Predicted effects of mutations in a nanobody against Weissella YhcF

The starting design was a 123-residue nanobody (VHH) that could not be placed with confidence on its target, the GntR-family DNA-binding transcriptional regulator YhcF from Weissella. All structures and effects described here were predicted by models, and none was tested experimentally.

Target sequence: MEFSSNQPIYLQVATWLEQQIMEGKYQAGHKIPGVRDLAVTLIVSTRTVQNAINQLVANDLIVTKRGQGNFVTEDLTKINVIKADKKIAITQKYIDNVMHVAEVNEIPELVAHAIAAYDAQNREA

Starting binder sequence: QVQLQESGGGLVQPGGSLRLSCAASGFISEYSTLNWVRQAPGEGREWVSSIRLSIGATYYADSVKGRFTIARDNVKNTLYLLMDSLKSDDTAVYYCARAKYYSYGNIDEFDSWGQGTQVTVSS

Predicted structure:
Amino acid sequence: MEFSSNQPIYLQVATWLEQQIMEGKYQAGHKIPGVRDLAVTLIVSTRTVQNAINQLVANDLIVTKRGQGNFVTEDLTKINVIKADKKIAITQKYIDNVMHVAEVNEIPELVAHAIAAYDAQNREA
Amino acid sequence: QVQLQESGGGLVQPGGSLRLSCAASGFISEYSTLNWVRQAPGEGREWVSSIRLSIGATYYADSVKGRFTIARDNVKNTLYLLMDSLKSDDTAVYYCARAKYYSYGNIDEFDSWGQGTQVTVSS
């Protein structure tokens, strides 16, 4: 895993873990790989992994079960809020970028074209 | 446009406490993060703490965990940093900053900054 120097590494690991949960690699209620295994996989210290997990426990996205390990929350509402936050962030970034070259009233047609192109590409796969 | 103004800095003895405030004017969406960053003399900027407005999640640099608390008053549109057990190496100018998109601890993503408030911890 490649890390930016502009952000604490444990927060980058925490963000990576959030993404695995959102993408369904680590499903609701399922066990997350152990701290040692994640440290090897991500090429970081076990302390860094533990700090990242502790952050997600504090945010109620991960639950620690004593003697059993760390698990993704069973609360789908928490997972859906994180997904919604990411959708909004991506959409705002799109708006900020496209408004350099478009008027606001052009956005519906631009988006409709993008969706049509996406659908065509996935049909040809 | 977001305007941020810090206050509450000052001189304090080691082991003392301070509360910094950051008054915000203008629109801050719930999808933003609000942040504290500090800069000691002759040093680069160091991220201190963040709050994710949508869920209230808080994040802290290792150097301040257990001593500092970030909080927000939505009614007053004010961000706080409660600093306890202050040490001499906490001496710095403290800045309030907003990330327009969800970004935690990544100073390059902060797009609105206040002017800073001086905190000096000295015996």

Residues were numbered sequentially along each chain rather than by an antibody scheme. Each mutant was made from the baseline, the best design so far, and compared with it.

Introducing Lys100Tyr/Tyr101Leu into the binder decreased its predicted affinity. The pair removed a positive charge from CDR3 and shifted an aromatic ring along by one position. Neither design had a reliable pose, so contacts could not explain the decline, and the starting design was kept.

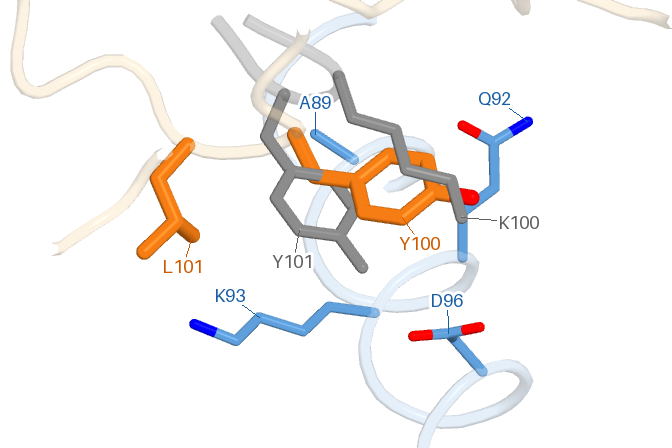
Lys100Tyr/Tyr101Leu, with old side chains in gray, new ones in orange, and target Ala89, Gln92, Lys93 and Asp96 in blue. Dashes in these pictures mark polar contacts in a single prediction; the text goes by what most predictions agree on, which may be fewer bonds.

With Tyr31Lys/Asn106Asp, computed affinity worsened. The mutations added a positive charge to CDR1 and a negative one to CDR3, and the binder's placement remained uncertain. Their separate effects could not be distinguished, and the pair was dropped.

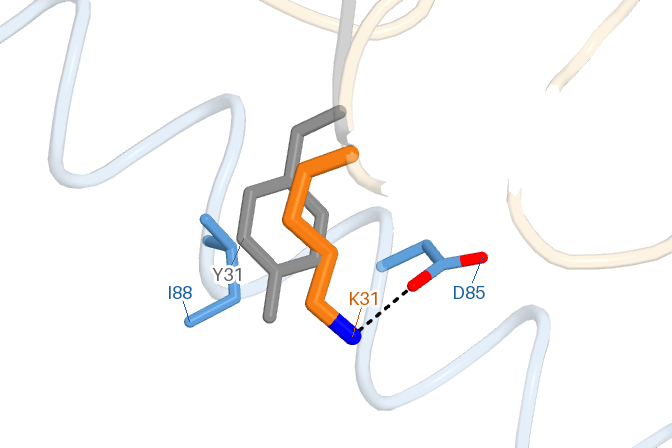
Tyr31Lys with target Asp85 and Ile88.

The Tyr31Ile mutant outperformed the baseline in predicted binding. The binder now adopted a defined pose, with Ile31 resting against Asp85, Ile88 and Ala89 on a target helix. A compact, branched hydrophobic side chain probably fitted this partly nonpolar patch better than the larger tyrosine. This mutant became the baseline.

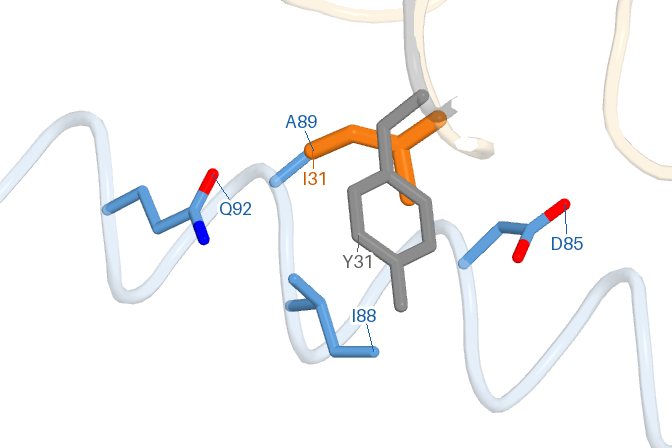
Tyr31Ile with target Asp85, Ile88, Ala89 and Gln92.

Thr58Val was predicted to leave the binder about as potent as the baseline. This CDR2 residue hydrogen-bonded to target Gln55 through its backbone, and valine kept that bond while also reaching target Asn59. A backbone contact needs no side-chain hydroxyl, which may explain the tolerance for a residue of similar shape. Thr58 was retained.

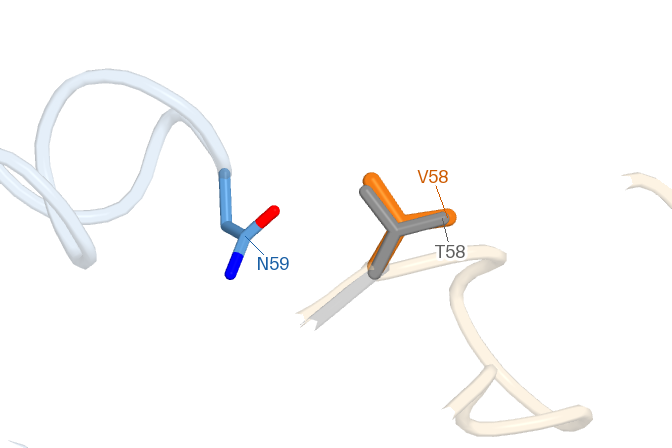
Thr58Val with target Asn59.

Ser54Trp was a large regression in modelled binding. Ser54 in CDR2 had formed a hydrogen bond with target Asp85, whereas the mutant had no dependable pose. Tryptophan removed the hydroxyl and was probably too bulky to sit so near the helix. It was discarded.

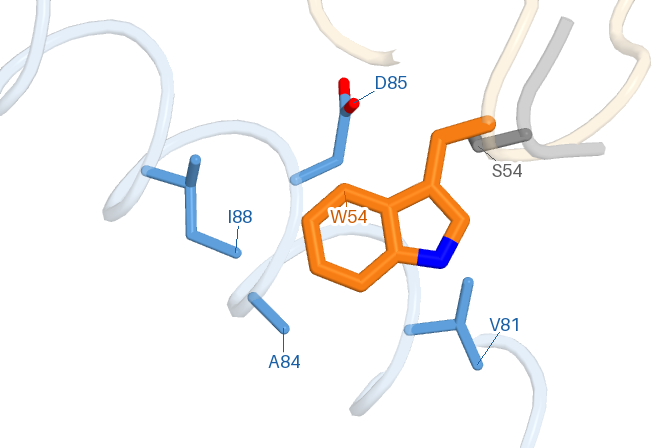
Ser54Trp with target Val81, Ala84, Asp85 and Ile88.

Introducing Ile31Leu/Tyr102Ala lowered the expected affinity. Binder Ile31 had lain against target Asp85, Ile88 and Ala89, and Tyr102 in CDR3 against target Asp85, Lys86 and Ala89. Reshaping one side chain and truncating the other left the pose unresolved, plausibly by loosening their shared hold on the helix. The baseline stood.

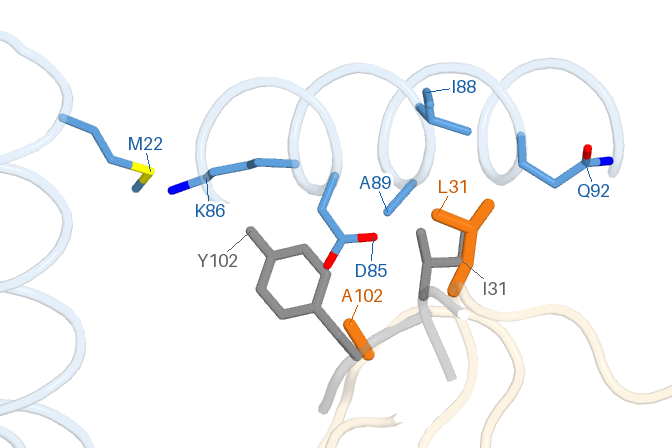
Ile31Leu/Tyr102Ala with target Met22, Asp85, Lys86, Ile88, Ala89 and Gln92.

For Ser54Tyr/Tyr104Asn, predicted affinity declined. In the baseline, binder Ser54 bonded to target Asp85, while Tyr104 in CDR3 touched target Leu11, hydrogen-bonded to Thr15 and made a backbone bond to Gln7. The mutant could not be positioned reliably. Either the added bulk at 54 or the lost ring at 104 could have been responsible, and neither mutation was kept.

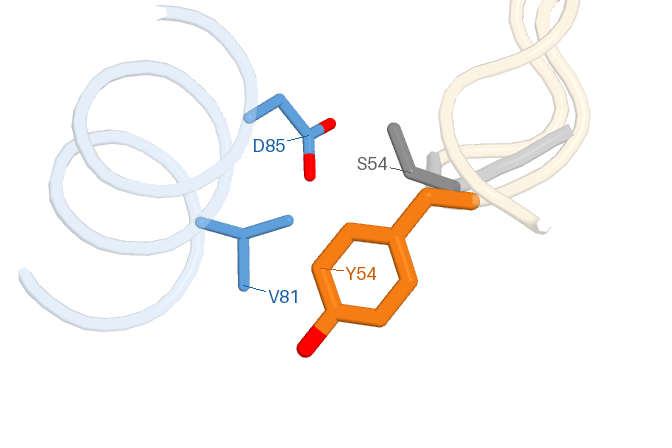
Ser54Tyr, laid onto the earlier design's pose, with target Val81 and Asp85.

The Asp108Ser mutant roughly matched the baseline in computed binding. Asp108 in CDR3 had hydrogen-bonded to Asn6 in a target loop, which the shorter serine only grazed. Binder Asn106 gained packing against target Asn6 and Gln7, perhaps compensating, while binder Tyr59 left target Leu11. Asp108 stayed in place.

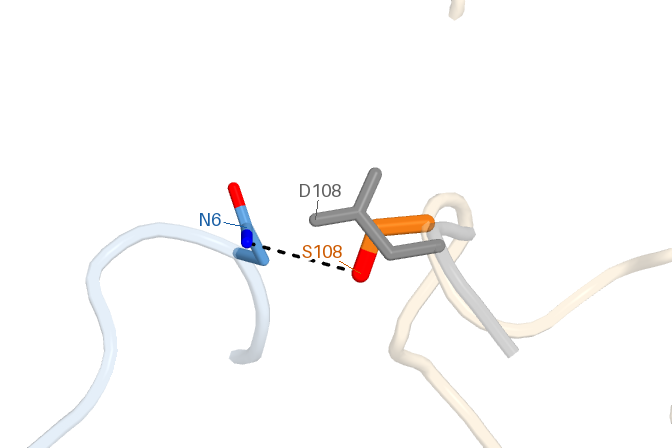
Asp108Ser with target Asn6.

Ile31Lys was predicted to render the binder far less potent. The packing against target Asp85, Ile88 and Ala89 gave way to an uncertain pose. Although lysine could in principle pair with Asp85, the result suggested that this site favored nonpolar contact over a long, charged side chain. Ile31 was retained.

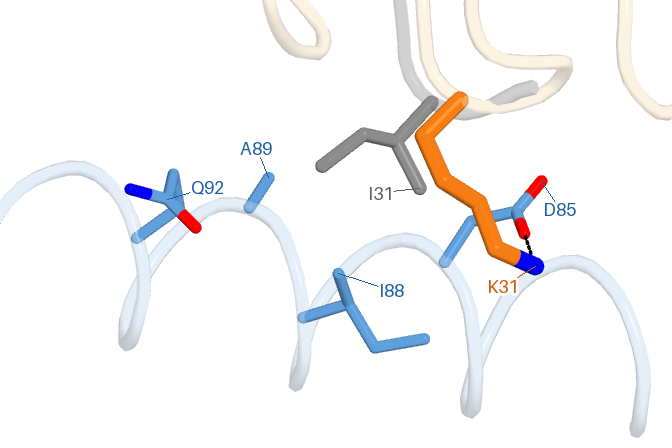
Ile31Lys with target Asp85, Ile88, Ala89 and Gln92.

Ile31Leu/Thr58Ser was a step back in modelled affinity. Leucine touched the same target residues as isoleucine, and the backbone bond from position 58 moved from target Gln55 to Asn59. Binder Tyr60 gained a backbone bond to target Gln55, but binder Tyr102 no longer lay against target Asp85. A subtly altered fit may have caused the decline, which could not be assigned to either mutation alone. Both were dropped.

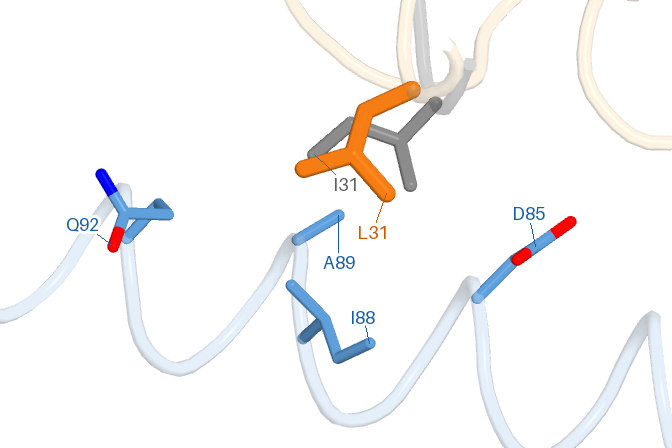
Ile31Leu with target Asp85, Ile88, Ala89 and Gln92.

Introducing Asn106Asp alone increased the predicted affinity. Asparagine had only brushed target Asn6, whereas aspartate settled against Gln7, and binder Tyr59 shifted its packing from target Leu11 to Asn59. The new charge formed no salt bridge, so the gain may have come from better seating against the target loop. This mutation, earlier discarded alongside Tyr31Lys, entered the baseline.

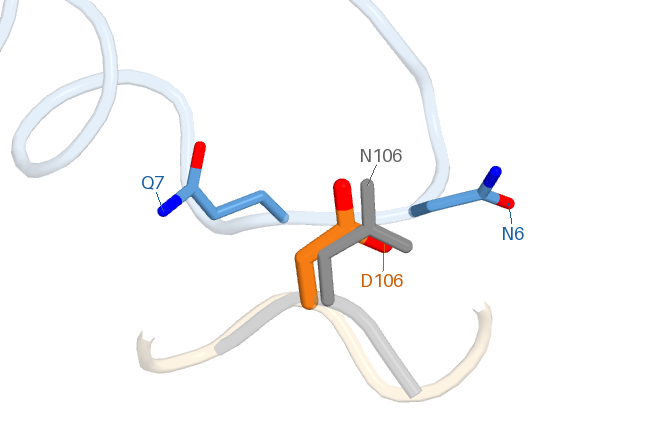
Asn106Asp with target Asn6 and Gln7.

With Tyr59Gln, computed affinity fell. The CDR2 tyrosine had covered target Gln55 and Asn59 and hydrogen-bonded to the latter, but glutamine kept only the Gln55 contact. Binder Tyr102 also lost contact with target Lys86 and Ala89. A new contact between binder Asp62 and target Tyr10, and a switch of the binder Thr58 backbone bond to Asn59, apparently did not offset these losses. Tyr59 was kept.

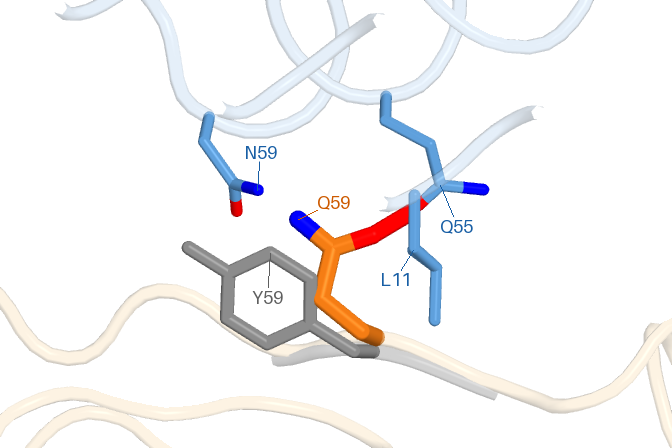
Tyr59Gln with target Leu11, Gln55 and Asn59.

The Lys100Ile mutant greatly underperformed the baseline in predicted binding. Lys100 in CDR3 had formed a salt bridge with target Asp96, whereas isoleucine found no lasting partner. Binder Tyr59 also lost its hydrogen bond to target Asn59, although binder Thr58 gained a backbone bond there. The missing charge pair was the likeliest cause, and lysine was retained.

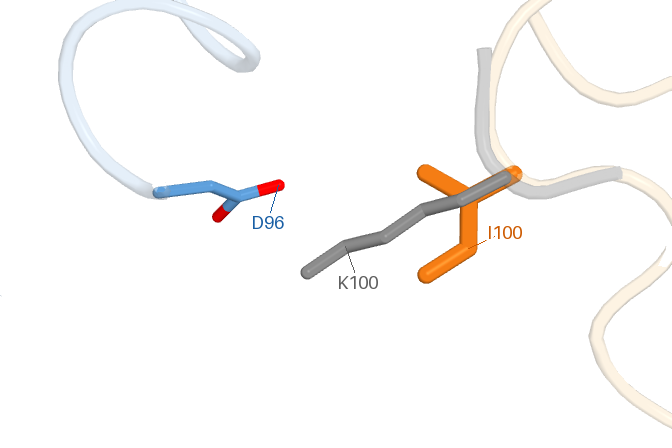
Lys100Ile with target Asp96.

Asp106His was predicted to make the binder less potent. Histidine stayed against target Gln7 and added a hydrogen bond to it, and binder Thr58 gained a backbone bond to target Asn59. However, binder Tyr59 lost both its packing and its hydrogen bond with that asparagine, suggesting that a local gain was outweighed elsewhere. Asp106 remained.

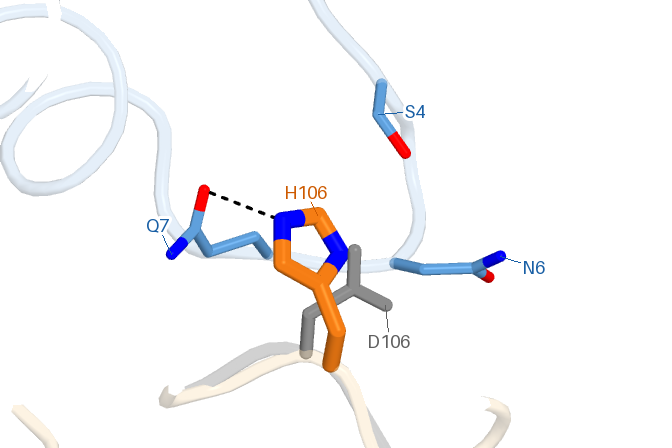
Asp106His with target Ser4, Asn6 and Gln7.

Ala57Ser/Ala99Ser was a large improvement in modelled binding. Position 57 in CDR2 touched target Asn59 both before and after, and position 99 in CDR3 had no persistent target contact in either form. Binder Tyr60 gained a backbone bond to target Gln55, and binder Tyr102 a hydrogen bond to target Asp85. Meanwhile, binder Trp47 parted from target Pro8, and binder Thr58 and Tyr59 from target Gln55. The added hydroxyls may have adjusted the loop conformations, but the contacts did not explain the size of the gain or show which serine mattered. Both were carried forward.

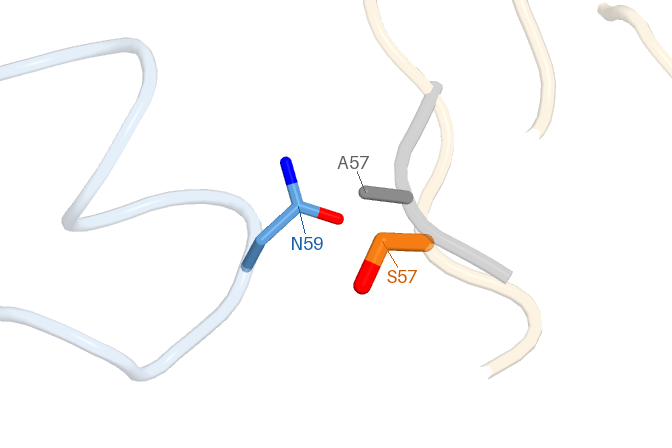
Ala57Ser with target Asn59.

The best design overall carried Tyr31Ile/Ala57Ser/Ala99Ser/Asn106Asp. It had a confidently modelled interface and was predicted to bind far better than the starting design.

Final binder sequence: QVQLQESGGGLVQPGGSLRLSCAASGFISEISTLNWVRQAPGEGREWVSSIRLSIGSTYYADSVKGRFTIARDNVKNTLYLLMDSLKSDDTAVYYCARSKYYSYGDIDEFDSWGQGTQVTVSS

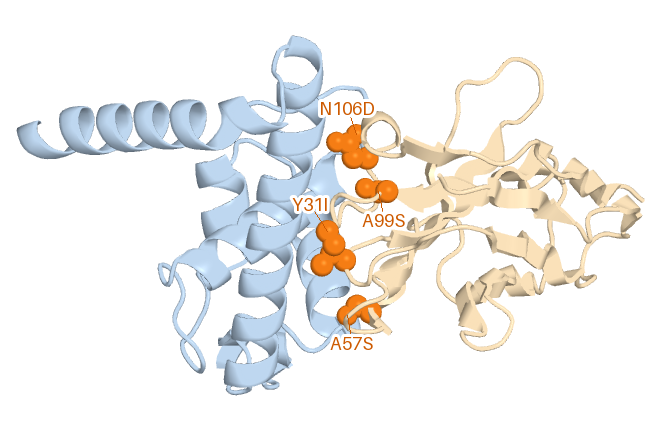
The whole final complex, with the target in pale blue, the binder in pale orange and side chains that differ from the start as orange spheres.

Taken together, the predictions favored a binder that lined the helix from target Val81 to Asp96 with nonpolar packing and matched polar groups. Binder Ile31 supplied a compact hydrophobic side chain at target Ile88 and Ala89, a small Ser54 and an aromatic Tyr102 hydrogen-bonded to target Asp85, and a positive Lys100 paired with target Asp96. Binder Ile55, Tyr101 and Glu109 also contacted this helix, and binder Arg52 formed a salt bridge with target Glu18 despite lying near the like-charged Lys86, but none of these was tested individually. Elsewhere, the models favored an aromatic binder Tyr59 against target Asn59, binder Asp106 against target Gln7, and serines at 57 and 99 together, while valine at 58 and serine at 108 were tolerated. They argued most strongly against lysine at binder position 31, tryptophan's bulk at 54 and loss of the positive charge at 100.